# Mutating a minibinder against a DUF3168 domain-containing protein

The target is a DUF3168 domain-containing protein.

Target sequence: MATDHEESVRAALFGHLTALTTTPATEIAWPNISFDPATYPYLRVNVIPTRPGMMTEDGTRKPHRGILQVDVVTKRGGGYPSSLVDQLCQHFRQGVQIFGSDGRFVHITEPPYPTAPFDDETETIVPVQVRYTSSSTVSSS

Starting binder sequence: HLKKLFKIFFKIMRKKKKGKNKRGLLKEIRELEAELSDELVKAIDNGDAEEAKIIQKFLKMLKKMYKIVEKMLQ

Predicted starting complex, target first:
């Protein structure tokens, strides 16, 4: 069981990503784990919590909002990975609800947004940004 | 971790064999997916690439099972 709601949100998002079987197959580069890609393409993932909104006046709820960023990483010069981007956008389409172990849902609130690709020497990276919300219950005193 | 996952997987397979309430089976699969997702995050935070890969395989298998059971309800 997750120890706090932010951990539960990360678990829900990562678990949902893992459930996607892509064509072509991709490995996932998780945060905090050394990754040595055997093949292209692969996915690189991070959760970027945005600044939480203020608690409600009664102090019972705290909104958790953020971005799941899934980077589609390809070898430079291989073309735009439109199929993989489309698969991610459908998998995280607006309205998806992901069940968390804390008994609450993580909600995908907007259509996923693929941002402009950028390159380094060897790779082209297409960030796909997935906006989510969830809320936690805080103890009342 | 692996022994707990194995026991829970077996429990789900036994319920499928008995032909019991399929809505209850869907709920148990969803709950196990949530638990495995918690374990995935723990493995990631511990830097345990091997455990993370094993959990990923179980999560993919559970998602396939969910779709099979879901179709049987239609």
């Amino acid at each position: 069981m997750a120890t706090d709601h932010e951990e539960s949100v990360r678990a829900a998002l990562f678990g949902h990503l893992t459930a996607l079987t892509t064509t072509p197959a991709t490995e996932i580069a998780w945060p905090n784990i050394s990754f040595d890609p055997a093949t292209y393409p692969y996915l690189r993932v991070n959760v970027i919590p945005t600044r939480p909104g203020m608690m409600t006046e009664d102090g019972t709820r705290k909104p958790h909002r953020g971005i799941l960023q899934v980077d589609v990483v390809t070898k430079r010069g291989g073309g735009y990975p439109s199929s993989l981007v489309d698969q991610l956008c459908q998998h995280f389409r607006q309205g998806v609800q992901i069940f968390g172990s804390d008994g609450r849902f993580v909600h995908i609130t907007e259509p996923p947004y693929p941002t402009a690709p950028f390159d380094d020497e060897t790779e082209t990276i297409v960030p796909v940004q997935v906006r989510y919300t969830s809320s936690s219950t805080v103890s009342s005193s | 971790h692996l022994k707990k996952l194995f026991k829970i997987f077996f429990k789900i397979m036994r319920k499928k064999k008995k032909g019991k309430n399929k809505r209850g089976l869907l709920k148990e699969i969803r709950e196990l997916e949530a638990e495995l997702s918690d374990e995935l995050v723990k493995a990631i935070d511990n830097g345990d690439a091997e455990e993370a890969k094993i959990i990923q395989k179980f999560l993919k298998m559970l998602k396939k099972m969910y779709k099979i059971v879901e179709k049987m309800l239609q």

Every structure and binding verdict here was computed rather than measured, with each verdict resting on an assessment of the predicted interface.

## R30M, K42H and I44F

The starting binder served as the first template, the design against which a mutant was compared. On its second helix, R30 lay against target F99, K42 had no stable partner, and I44 packed against target F14, W30, P31 and I33 while making a backbone hydrogen bond to N32.

The triple mutant came out far behind in the prediction and could not be placed reliably on the target. A rigid phenylalanine ring may have been too bulky for the space I44 filled, though the other mutations could have contributed.

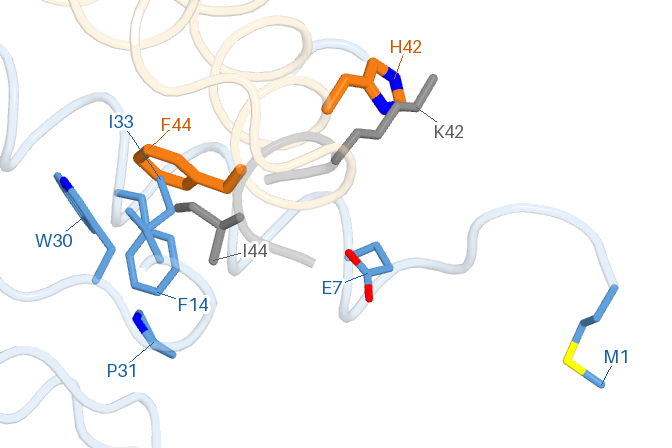
Binder mutations I44F and K42H with target M1, E7, F14, W30, P31 and I33, with old side chains in gray, new ones in orange and target residues in blue. Only one of the repeated predictions is pictured each time, with dashes for its possible hydrogen bonds; some don't hold up in repeat predictions, and the text doesn't count them.

## K60Y

K60, on the binder's third helix, rested on target T18 and hydrogen-bonded to the backbone of target L20.

Tyrosine was predicted to be strongly deleterious. It only grazed T18, and the hydrogen bond disappeared. Lysine's flexible chain can probably lie along the target's helix and still deliver its amino group to the loop beyond, a path a ring cannot follow.

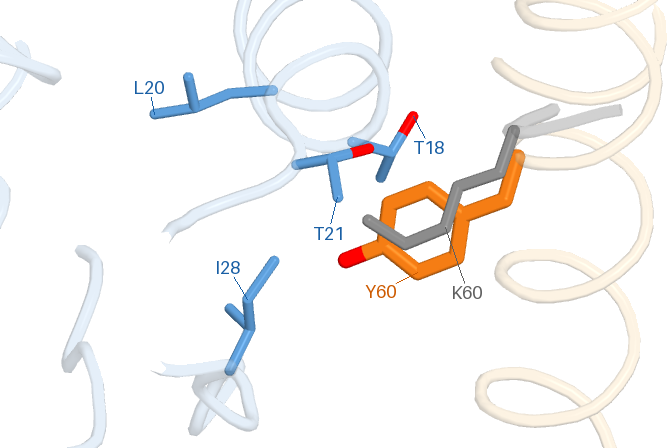
K60Y beside target T18, L20, T21 and I28.

## R30K and L59M

Binder R30 touched target F99, and binder L59, on the third helix, touched target T18.

The pair was predicted to be neutral, and the template was kept. K30 had no lasting contact, while M59 reached target G15 as well as T18. Either both changes mattered little or a loss and a gain canceled.

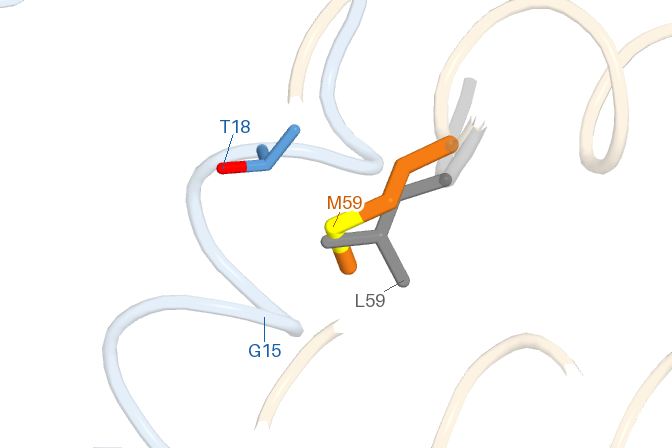
L59M with target G15 and T18.

## L40V

L40, on the binder's second helix, packed against the aromatic rings of target F14 and W30.

Predicted binding was much weaker with valine, and no dependable complex emerged. Valine is also hydrophobic, but it is shorter and less at home in a helix. It probably could not reach far enough to cover both rings.

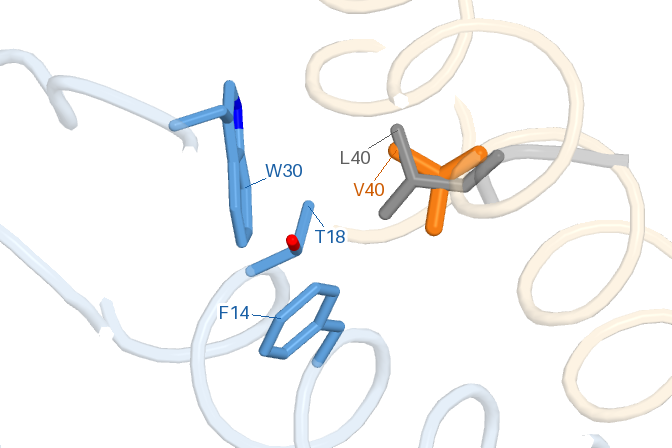
L40V near target F14, T18 and W30.

## L59I

The leucine at binder position 59, which rested on target T18, was exchanged for its isomer.

This mutation was computed to be favorable, and the mutant became the template. I59 kept T18 and added the neighboring A19. Isoleucine branches closer to the backbone, which may suit this shallow stretch of the target's helix. Since methionine had also added a contact without a net gain for its mutant, shape seemed to count for more than simply touching another residue.

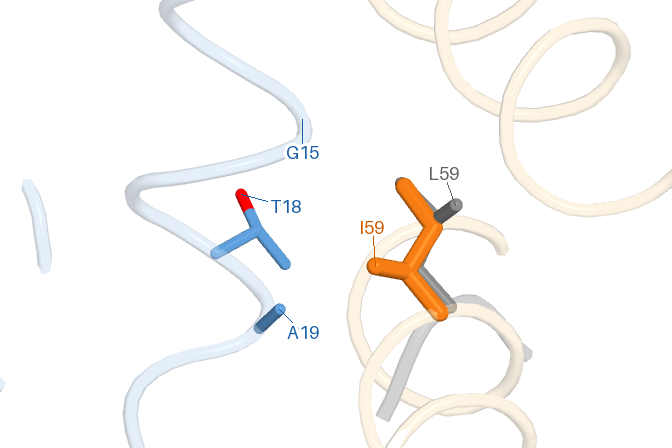
L59I against target G15, T18 and A19.

## A34V and A52V

A34, on the binder's second helix, sat against G100 and S101 in a target strand. A52, on the third helix, only brushed target I33.

The double mutant came out ahead in the prediction, and both valines were carried forward. V34 kept the same partners, while V52 reached target W30. Binder D38 lost its hydrogen bond to target S101, and binder I44 lost its packing on I33. Extra nonpolar contact plausibly outweighed those losses, but neither valine was tested alone.

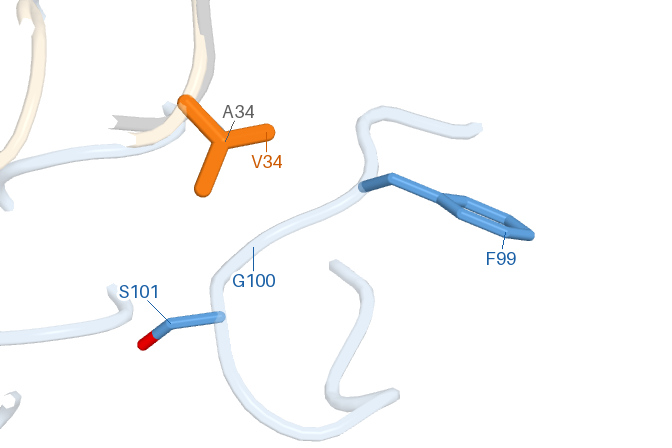
A34V beside target F99, G100 and S101.

## V41I and V52A

Binder V41 lay across E7, R10 and A11 on the target's helix, and binder V52 touched target W30.

The predicted effect was strongly negative, so the template stood. I41 added target F14 and binder D38 regained its bond to S101, but A52 fell short of W30 and merely skimmed I33. Uncovering the tryptophan may have been costly, or isoleucine may have fitted awkwardly despite its added contact.

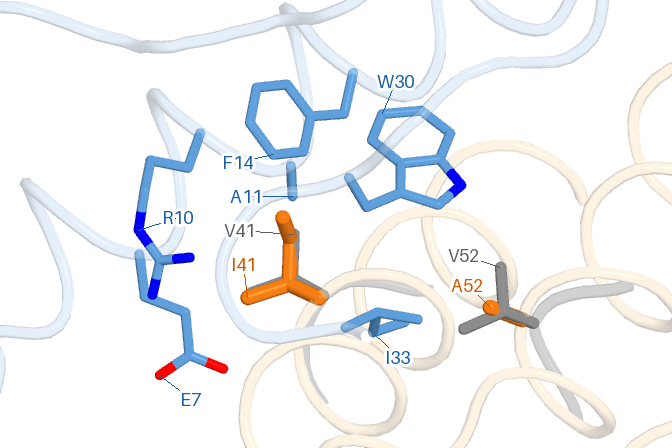
V41I and V52A with target E7, R10, A11, F14, W30 and I33.

## A43K, G47A and Q56Y

Binder A43 and the loop residue G47 lay at the fringe of the interface, near target I33. Q56, on the third helix, packed on target T18 and W30 and hydrogen-bonded to W30.

This mutant fell far behind the template in the prediction. K43 and A47 stayed peripheral, while Y56 added target I28 but lost the hydrogen bond. Binder K42 and K60 found new contacts, yet L40 came away from target F14 and I59 from T18. The large ring may have pushed the binder out of its close fit.

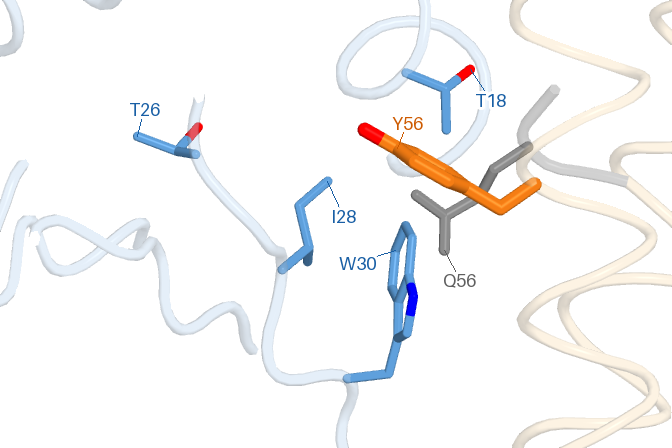
Q56Y among target T18, T26, I28 and W30.

## V34S, S37E and L40Q

Along the binder's second helix, V34 touched target G100 and S101, S37 touched A11, and L40 covered F14 and W30.

These polar replacements were computed to be highly unfavorable. S34 hardly met the strand, and E37 extended to target G15. Q40 kept W30 and hydrogen-bonded to T18 but left F14. Binder I44 regained I33, while K60 lost its bonds to the backbone of target T18 and L20. A new hydrogen bond was probably poor compensation for putting polar groups on a largely nonpolar surface.

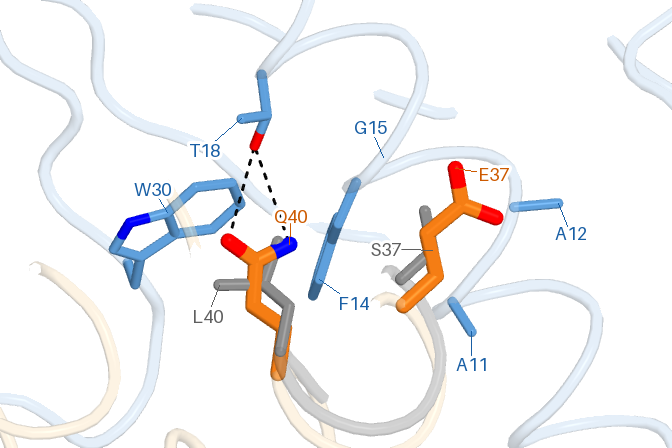
L40Q and S37E with target A11, A12, F14, G15, T18 and W30.

## S37I and N46L

Binder S37 faced target A11, and N46, at the end of the second helix, had only a glancing contact with target N32.

Predicted binding was far weaker. I37 touched both A11 and G15, L46 stayed marginal, and binder K63 gained a bond to the backbone of target T18. However, binder V34 lost G100, L40 lost F14 and V52 lost W30. A bulky residue at 37 may have wedged the surfaces apart.

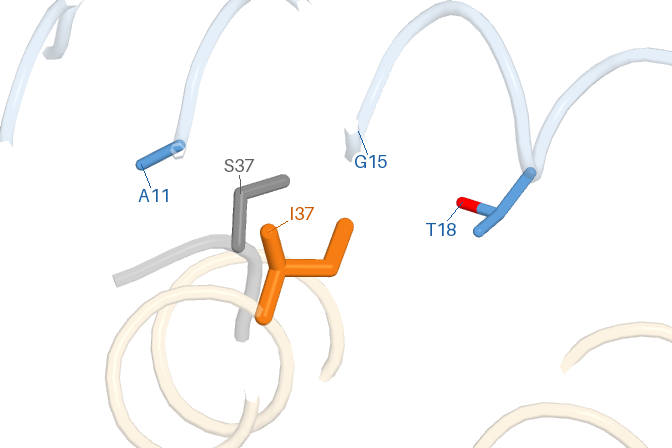
S37I facing target A11, G15 and T18.

## V41L, D45N and Q56E

Binder V41 packed on target E7, R10 and A11. D45 formed a salt bridge with target R10 and a backbone hydrogen bond to N32, while Q56 packed on T18 and W30 and hydrogen-bonded to the latter.

The predicted effect was positive, and all three mutations entered the template. L41 added target F14. N45 kept the backbone bond without the salt bridge, and E56 kept T18 and the W30 hydrogen bond, though it no longer packed on that ring. Binder S37 eased away from A11.

I41 had reached the same partners in a mutant that fared much worse, so touching F14 was no guarantee. Leucine's greater ease in a helix, the retained V52, or the two charge changes could explain the difference.

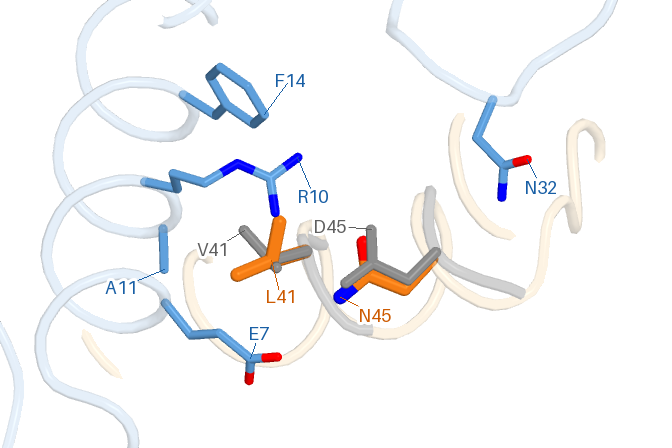
V41L and D45N with target E7, R10, A11, F14 and N32.

## V34E

In this template, binder V34 lay against target F99, G100 and S101.

Glutamate was predicted to be deleterious. It touched the same residues, and binder D38 recovered its bond to S101, but binder R30 lost F99. The likely cost was holding a charged group against a patch where it would be partly shielded from water.

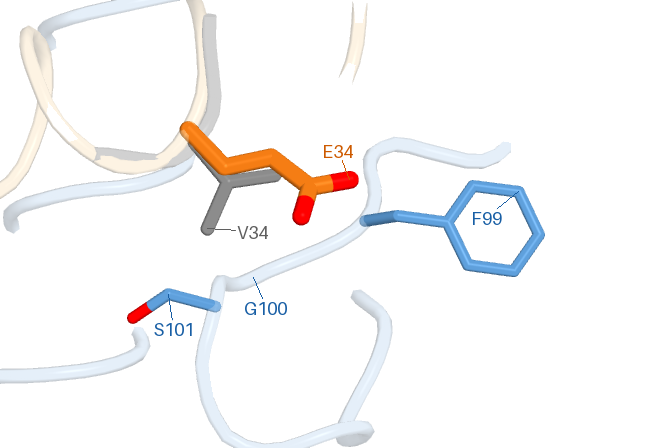
V34E against target F99, G100 and S101.

## N21H and D48N

Both positions lay in binder loops. N21 made no consistent contact, and D48 only grazed target I33.

Predicted binding was essentially unchanged, and neither mutation was kept. The new residues stayed as detached as the old. Binder D38 again bonded to target S101 without a net benefit, suggesting that this bond mattered little.

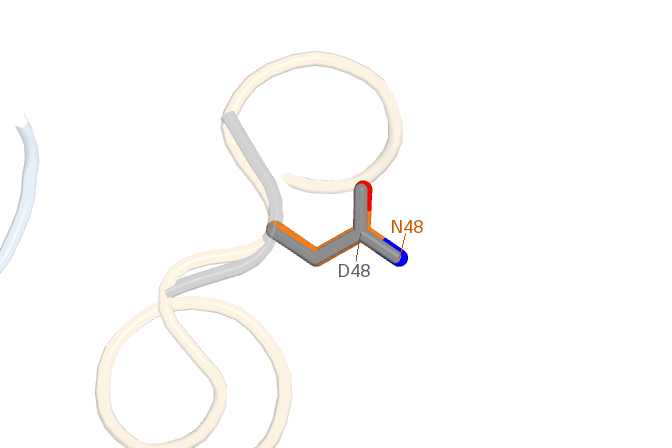
D48N, with no target residue close enough to be drawn.

## L40P and N45R

Binder L40 covered target F14 and W30, and N45 made its backbone hydrogen bond to target N32.

The pair was computed to be very unfavorable, with no trustworthy bound arrangement. Proline lacks the amide hydrogen a helix needs and probably distorted the binder at a key contact. R45 may also have been repelled by target R10.

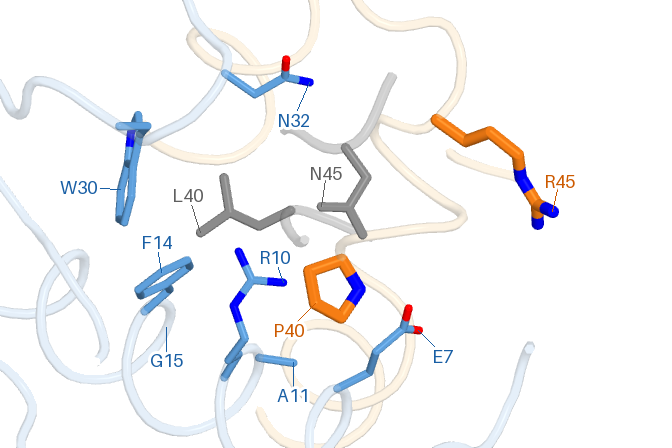
L40P and N45R, overlaid on the template's pose, with target E7, R10, A11, F14, G15, W30 and N32.

## N46Y and D48S

Binder N46 and D48 sat at the rim, making light contact with target N32 and I33, respectively.

The mutant came out behind in the prediction. Y46 skimmed target E7, S48 had no regular partner, and binder I44 and N45 both lost their backbone bonds to N32. These peripheral residues may help shape the end of the helix that presents those bonds.

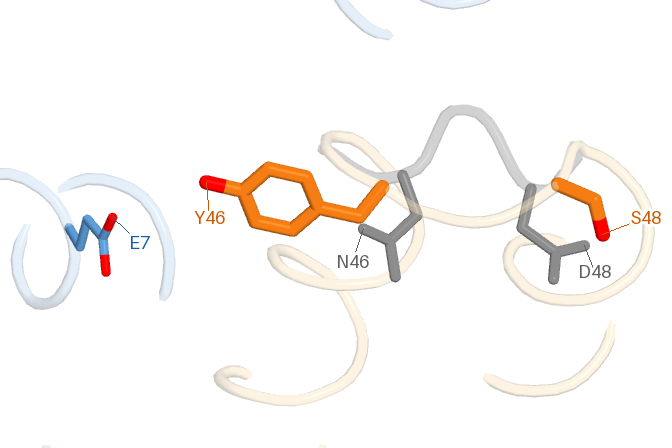
N46Y and D48S near target E7.

## S37M, N46S and G47P

All three binder residues touched the target only lightly: S37 at A11 and G15, N46 at N32, and G47 at N32 and I33.

The predicted effect was negative. M37 packed on A11 and G15, S46 drifted clear, and binder P47, I44 and V52 all met I33. Binder D38 bonded to S101, while V34 lost G100. The mostly added contacts did not explain the decline, although crowding at 37 or strain from proline might have.

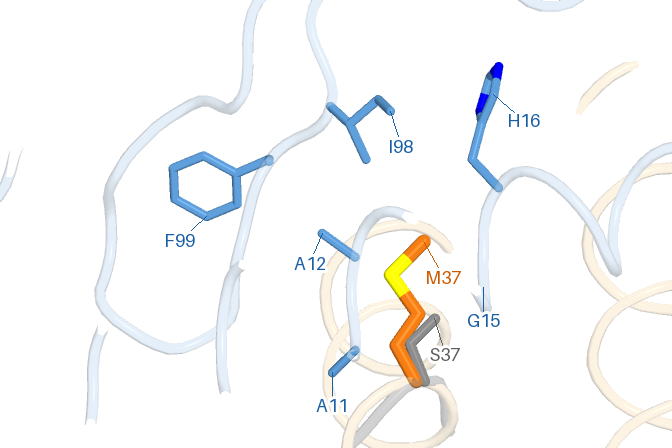
S37M with target A11, A12, G15, H16, I98 and F99.

## L41Q, A43D and I59V

Binder L41 spanned target E7, R10, A11 and F14, A43 lay just within reach of I33, and I59 covered T18 and A19.

Together the mutations were predicted to be severely deleterious, and the binder's position became uncertain. Making one hydrophobic contact polar while shortening another probably loosened both interface helices, though the individual costs were unknown.

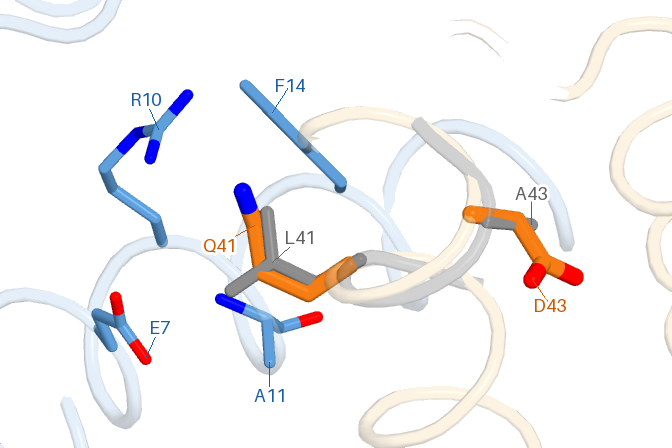
L41Q and A43D, overlaid on the template's pose, with target E7, R10, A11 and F14.

## K4M, N46E and E56Q

K4, on the binder's first helix, had no steady partner, and N46 brushed target N32. E56 touched target T18 and hydrogen-bonded to W30.

Predicted binding was weaker, so the template was retained. M4 and E46 added no contacts, while Q56 kept the hydrogen bond and restored packing on W30. The contacts offered no explanation. Glutamate may accept that bond more strongly, but replacing N46 could equally have been responsible.

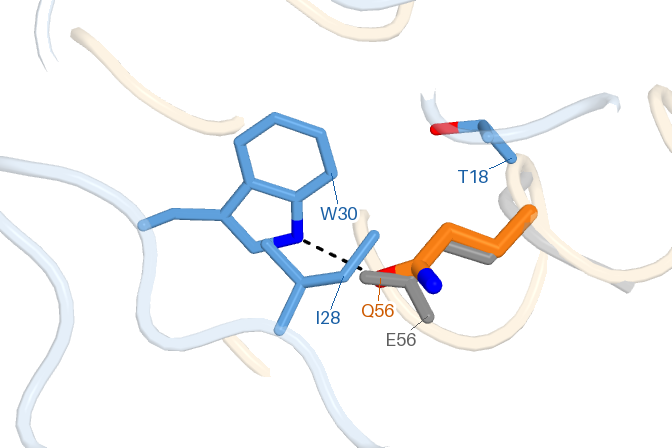
E56Q with target T18, I28 and W30.

## The resulting design

The best design overall carried A34V, V41L, D45N, A52V, Q56E and L59I. It came out far ahead of the starting binder in the prediction, with a confidently modeled interface.

Final binder sequence: HLKKLFKIFFKIMRKKKKGKNKRGLLKEIRELEVELSDELLKAINNGDAEEVKIIEKFIKMLKKMYKIVEKMLQ

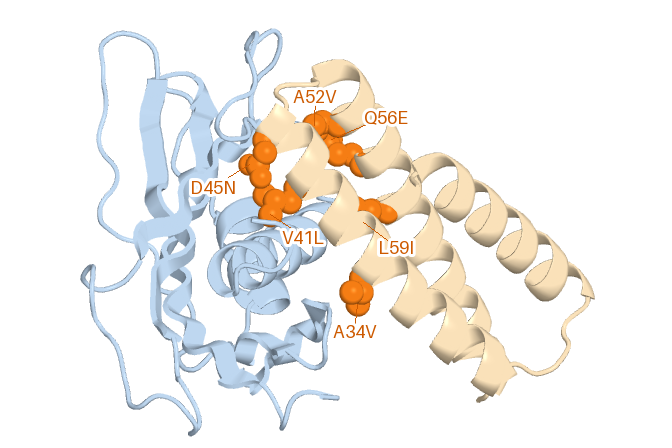
The whole final complex, with the target in pale blue, the binder in pale orange and side chains that differ from the start as orange spheres.

## What this target wants from a binder

The predictions favored medium-sized aliphatic side chains around target F14 and W30, supplied by binder L40, L41, I44 and V52. On either side, they favored valine at binder position 34 against the target's F99–S101 strand and isoleucine at 59 against target T18 and A19. The evidence was most direct for L40, I59 and V34, where single mutations were compared.

The favored polar contacts were binder K60 reaching the target backbone at T18 and L20, a hydrogen-bond acceptor at 56 for target W30, and backbone bonds from 44 and 45 to target N32. Binder R30 and K63 added packing on target F99 and A19. The salt bridge to target R10 and the hydrogen bond to target S101 appeared dispensable.

The predictions argued against shortening L40, placing a negative charge at 34, or putting tyrosine at 60. More tentatively, because the mutations came in groups, they disfavored polar residues at 40 and 41, proline within the second helix, aromatic rings at 44 and 56, anything bulky at 37, and replacing N46. Extra contacts did not reliably help, and the predictions favored side chains that fitted without displacing the binder from target F14, T18 and W30.